Q: The target is an oxidoreductase C-terminal domain-containing protein from Actinomycetes.

Target sequence: MSSPPARGPANWSYWYDSRIQFVGVPQADEIRVVWGSVDEHRFVALYRQGDRVTGALAVNGQREIMKYRMQIGRRTSWEEALEFAAKRNAAAPASA

Starting nanobody, numbered sequentially along the chain: DVQLQASGGGSVQAGGSLRLSCVASQNVEDFHILGWYRQVPGSQRERVALISGAITLYAGSVEGRFTISRDNAKNSIYLQMNNLKPEDSAVYYCRAQRDGSYWGQGTQVTVSS

Predicted starting complex, target first:
Amino acid sequence: MSSPPARGPANWSYWYDSRIQFVGVPQADEIRVVWGSVDEHRFVALYRQGDRVTGALAVNGQREIMKYRMQIGRRTSWEEALEFAAKRNAAAPASA
Amino acid sequence: DVQLQASGGGSVQAGGSLRLSCVASQNVEDFHILGWYRQVPGSQRERVALISGAITLYAGSVEGRFTISRDNAKNSIYLQMNNLKPEDSAVYYCRAQRDGSYWGQGTQVTVSS
């Protein structure tokens, strides 16, 4: 844990340090966490429209979301994106 | 050119409830992340709750007591605040994020012991 910055009537929220990033569009038929855990505030969730991955949200997952940014830009199918995630995790995709 | 109007603040006794509303001038569906922040004078603005699609995230200090929601038909987001504590007293701001960030003007919440 890094020291909070010095300031007058100081307050510091550990929540404030979370990196939250979004790529693509937020409209989705389905959203699936493919890396990490929401409870640990460290995850990547993919956003589906039709049969394509069209968005991604990362919380403290900056390196991980970059891997999906390219897929969103290339209009990767939803199934290919899930296969990619499963391969990286060395496990079958989590149930929907 | 995106305007957010926050309302619903007020004074309430500890243990009470309030519901904050934020109406956007554009479709809330088009923003990547929508949320509520709060600020006590002399302090930095802190994140309270965020919503992105169906994903919701909360500051630990409010989890289980506050609920963020979105109503796309009304271009609005809400913050239901239950079991309020004096330390929840602050100006609450809504925020909508797309290519940049847009902020509401804030609504004061004051919780008495």

A: All structures and binding effects here are computed, not measured, and may be mistaken.

Q: What does the binder substitution Y58F in CDR2 do?

A: It is expected to leave affinity about the same. Either ring only grazes target H41, so the hydroxyl seems dispensable. The starting design remains the running best.

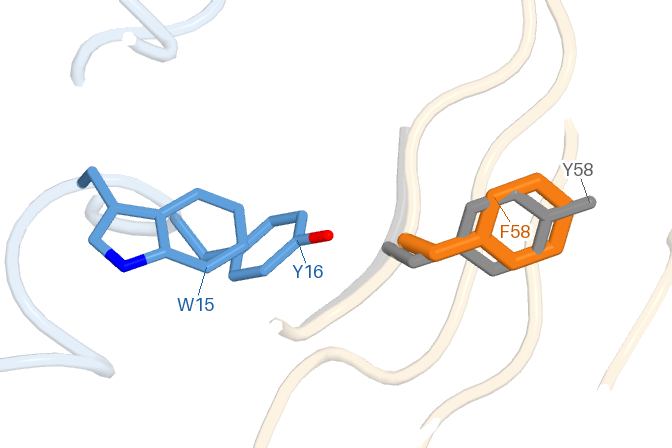
Y58F near target W15 and Y16, with the old side chain gray, the new one orange and target residues blue. Here and below, any dashes link polar atoms that lie close in one sampled model; a bond that most other predictions lack is treated as absent in the text.

Q: And L57E/Y58K, in the same loop?

A: No real change is predicted, so neither is kept. Binder L57 rests against target F43. In a shifted pose, E57 retains that contact, reaches target V38 and hydrogen-bonds to target H41, while K58 bonds to H41 through its backbone. The cost of shielding charges from water may offset these additions.

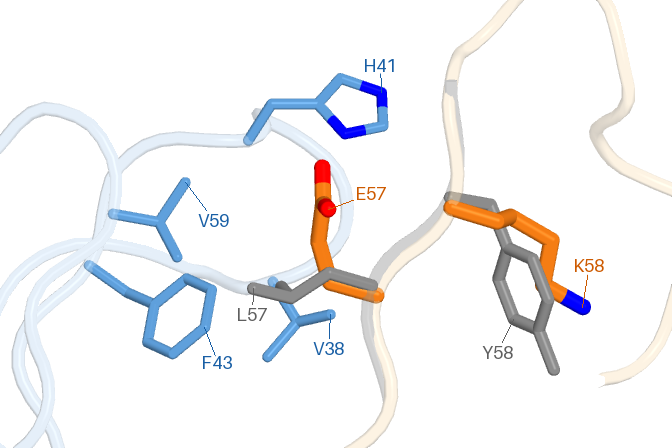
L57E/Y58K with target V38, H41, F43 and V59, the old binder overlaid on the new pose.

Q: How about I55L, also in CDR2?

A: It is expected neither to help nor to hurt, and I55 stays. Isoleucine lies against target I31, F43 and L57; leucine keeps I31 and L57, perhaps enough for this hydrophobic patch. Binder D30 also loses its hydrogen bond to target Q27.

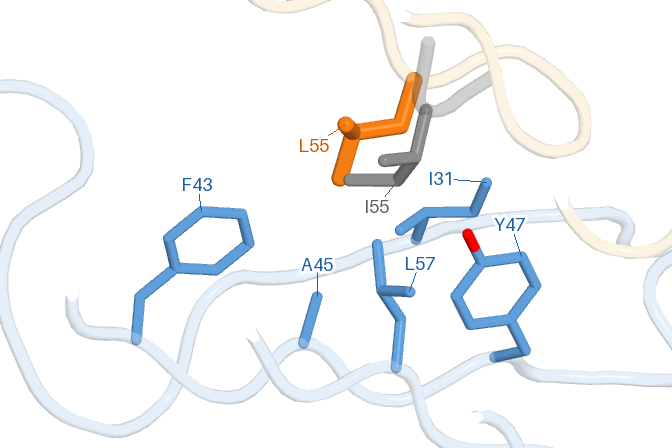
I55L among target I31, F43, A45, Y47 and L57.

Q: What happens with H32V in CDR1?

A: It is predicted to weaken binding and is dropped. Both side chains touch target F22 and P26, but valine cannot make histidine's hydrogen bond to the target G24 backbone, the likely cost. The pose shifts, and binder R47 gains a bond to target S18.

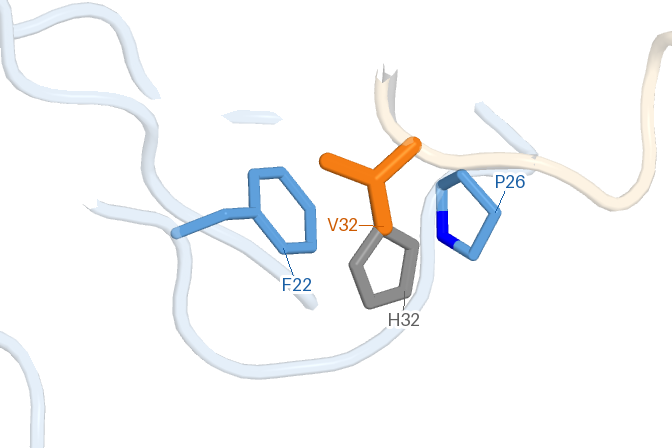
H32V with target F22 and P26, the old binder overlaid on the new pose.

Q: And H32R?

A: This is a large predicted gain and becomes the running best. Arginine keeps the target F22 contact and G24 bond while giving up packing against P26. Its long, flexible side chain may donate that bond with better geometry, though the contacts alone don't explain the gain.

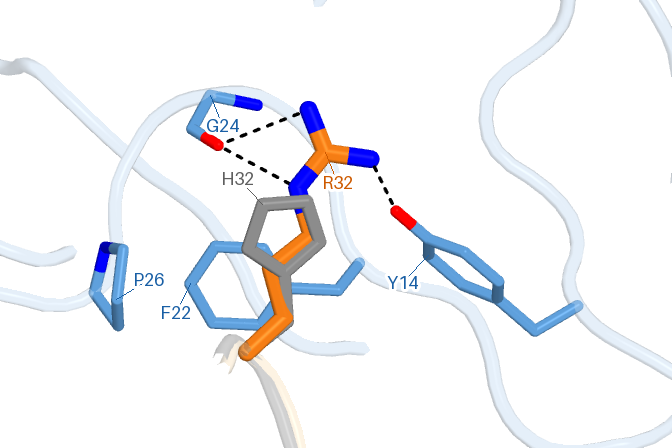
H32R with target Y14, F22, G24 and P26, the old binder overlaid on the new pose.

Q: What does R32V/R95W do?

A: The pair is expected to reduce affinity and is discarded. V32 touches target W15, F22 and P26 but lacks the G24 bond. Position 95 in CDR3 goes from no steady contact to brushing target Y16 and I20. As the binder shifts, its R47 trades target I20 for a salt bridge with D17, and CDR2 loses contacts with target Y47 and L57.

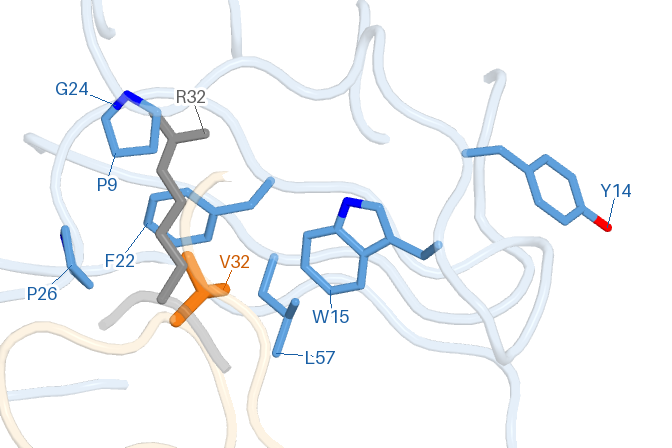
R32V with nearby target residues including W15, F22, G24 and P26.

Q: How does R32L/S52I fare?

A: It is predicted to destabilize the complex greatly, leaving the running best unchanged. L32 sits against target Y14, F22 and P26 without bonding to G24. In CDR2, I52 meets target I20 and L57 and keeps serine's backbone bond to target Y47, but not its side-chain bond. The pose moves, and binder D30 releases target Q27. Added hydrophobic contact apparently cannot replace these hydrogen bonds.

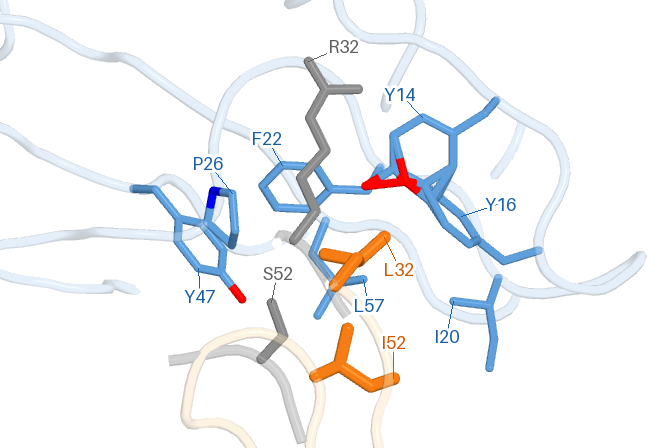
R32L/S52I with target residues including Y14, I20, F22, Y47 and L57.

Q: What about G53N in CDR2?

A: It is expected to enhance affinity and is carried forward. Glycine scarcely reaches target I31 and Y47. In an adjusted pose, asparagine leans on I31 and hydrogen-bonds to the target P26 backbone, plausibly giving the loop another anchor.

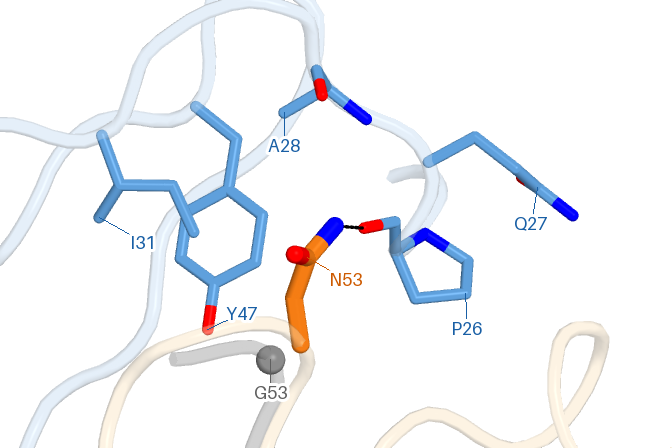
G53N beside target P26, Q27, A28, I31 and Y47.

Q: And F31K/R95H?

A: This round brings a large predicted loss and is set aside. Binder F31 in CDR1 only skims target P26, as R95 does target W15. The variant cannot be placed reliably on the target, so contacts offer no explanation.

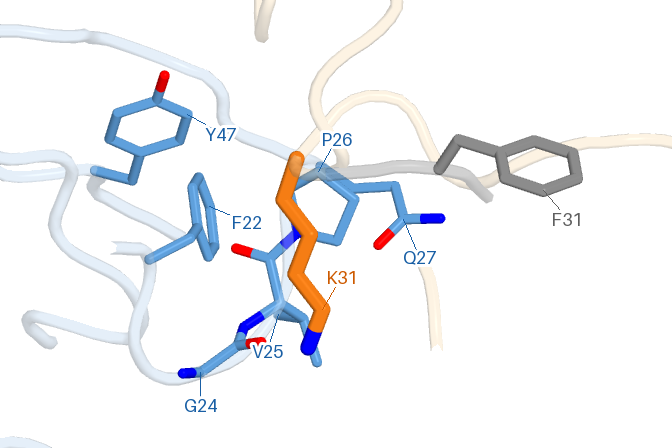
F31K overlaid on the earlier design's pose, near target F22, G24, V25, P26, Q27 and Y47.

Q: What comes of R32N/N53Y?

A: It is expected to hurt badly, so R32 and N53 stay. N32 still touches target F22 but loses the G24 bond, perhaps for lack of reach. With the pose altered, Y53 lies against target I31 and Y47 and bonds to the backbone of target A28 instead of P26. Either substitution could be responsible.

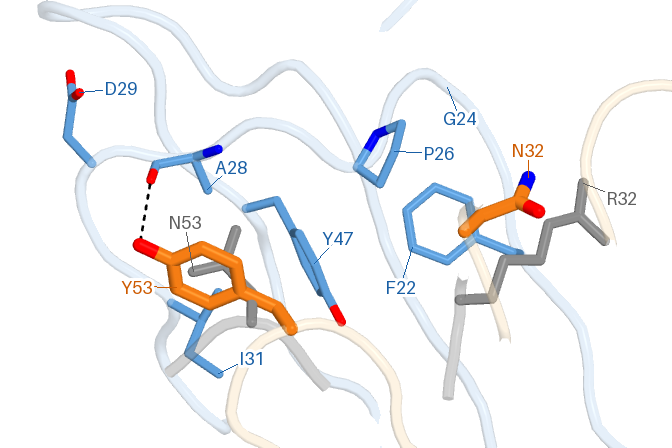
R32N/N53Y with target residues including F22, G24, P26, A28, I31 and Y47.

Q: How about E29I in CDR1?

A: Predicted binding holds about level, and E29 is retained. Its backbone bond to target Q27 gives way to isoleucine's faint contact with P26 and Q27. The pose shifts and binder R47 bonds to the target S18 backbone, possibly compensating.

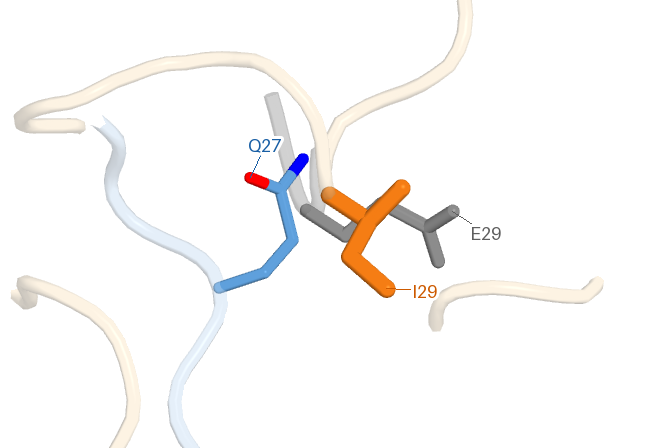
E29I beside target Q27.

Q: What does R32Q/A54L do?

A: It is predicted to weaken binding and is not adopted. Q32 preserves the target F22 contact and G24 bond. In CDR2, A54 hardly reaches target I31, whereas L54 presses against target I31, F43 and L57. The binder moves: S52 loses both bonds to target Y47, and N53 leaves I31 for Y47. The bulkier leucine may displace the loop, though losing arginine could also matter.

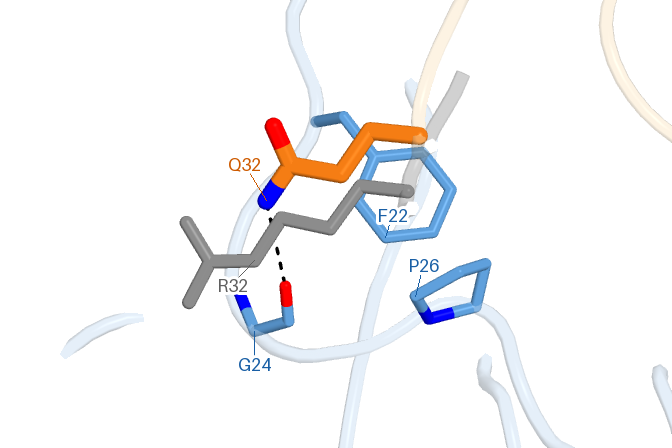
R32Q with target F22, G24 and P26.

Q: And E29V/R95W?

A: Affinity is expected to stay much the same, so the running best stands. Despite a pose shift, V29 keeps the bond to target Q27, which uses the binder's backbone and needs no glutamate. W95 turns a marginal contact with target W15 into no steady one.

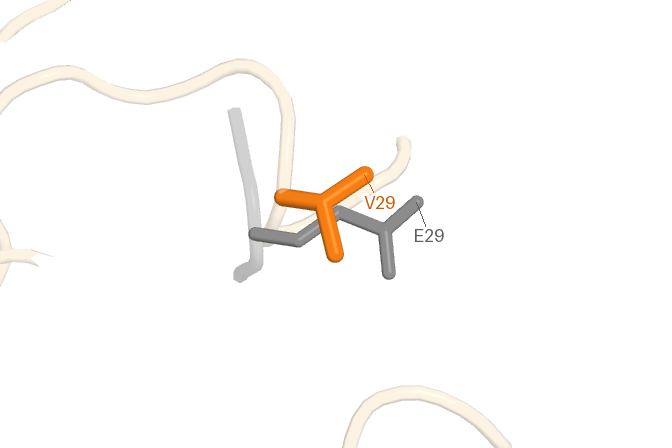
E29V, with no target residue near enough to draw.

Q: What happens with F31N/I55V?

A: A steep loss is predicted, and both are dropped. Binder position 31 still only brushes target P26. The smaller V55 keeps target F43 but exchanges I31 and L57 for V38. In the shifted pose, binder A54 settles against target I31 and Y47, while S52 loses both Y47 bonds. CDR2 may be poorly seated, or binder F31 may support its own loop.

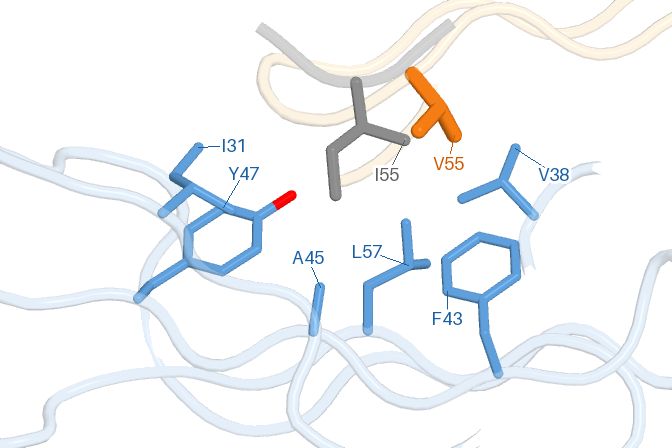
I55V among target I31, V38, F43, A45, Y47 and L57.

Q: How does R32N/L57I fare?

A: It is predicted to destabilize the complex and is passed over. Binder I57 keeps target F43 and adds H41. N32 retains target F22 but again misses G24, the likelier cause.

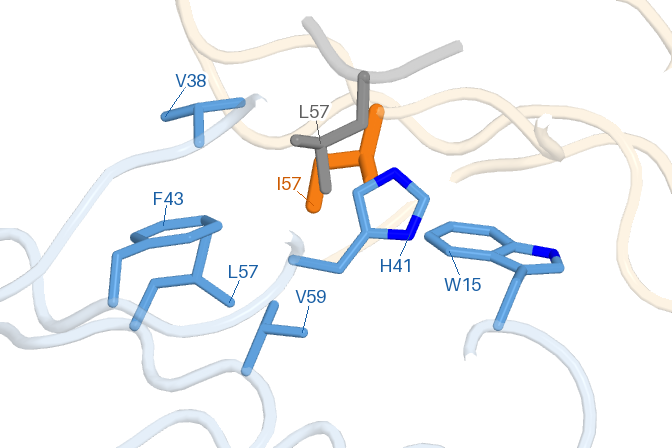
Binder L57I near target W15, V38, H41, F43, L57 and V59.

Q: What about L50I/Y58H in CDR2?

A: Together they are predicted to strengthen binding, making a new running best. I50 rests against target I20, which leucine only grazes, and H58 keeps tyrosine's backbone bond to target H41. As the pose adjusts, binder I33 gains target F22, and binder L57 moves from target F43 to H41 and V59. Closer hydrophobic packing may be the reason, but neither substitution can be credited alone.

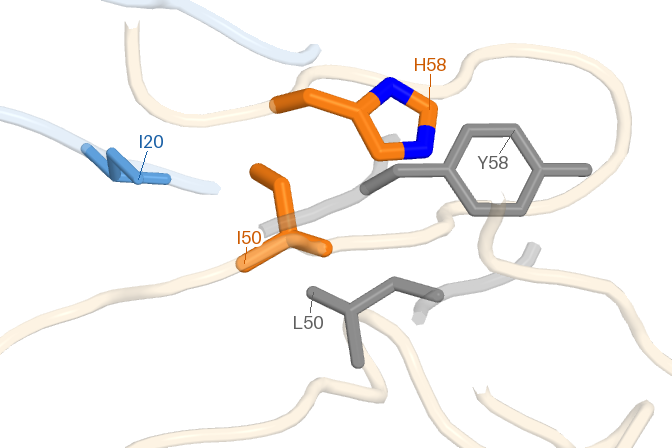
L50I/Y58H with target I20.

Q: Which design is best overall?

A: The one carrying H32R/L50I/G53N/Y58H, a large predicted gain over the start, with a confidently modelled interface.

Its sequence: DVQLQASGGGSVQAGGSLRLSCVASQNVEDFRILGWYRQVPGSQRERVAIISNAITLHAGSVEGRFTISRDNAKNSIYLQMNNLKPEDSAVYYCRAQRDGSYWGQGTQVTVSS

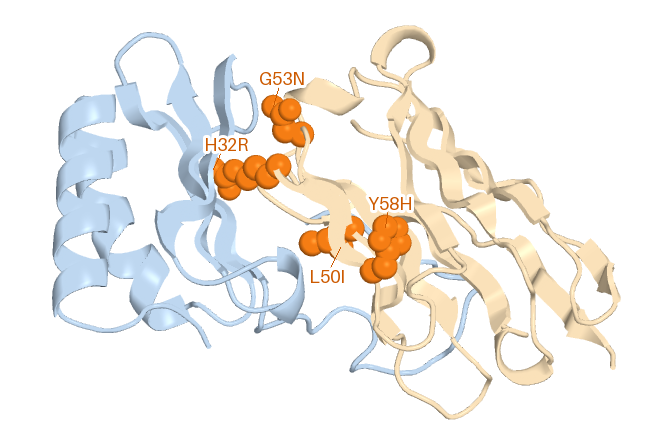
The final complex, with the target pale blue, the binder pale orange and side chains differing from the start as orange spheres.

Q: What does this target want from a binder?

A: The predictions favor hydrogen bonds to exposed target backbone, supported by hydrophobic packing. The clearest cases are binder R32, which lies against target F22 and bonds to G24, and binder N53, which bonds to target P26. A small hydroxyl side chain at binder 52 appears to suit target Y47.

They also favor aliphatic binder residues around those bonds: I33 against target F22 and L57, I50 against target I20, and isoleucine or leucine at 55 against target I31 and L57. I50 is supported only together with H58. In the binder framework, R47 pairs with target D17, while Y93 and W103 rest on target P5 and P4. Binder positions 29, 57 and 58 look more tolerant.

The predictions argue against binder side chains at 32 that cannot bond to target G24, and against changes that pull S52 off target Y47. Replacing binder F31, enlarging 53 or 54, and shrinking 55 also look risky, though that evidence comes only from paired substitutions.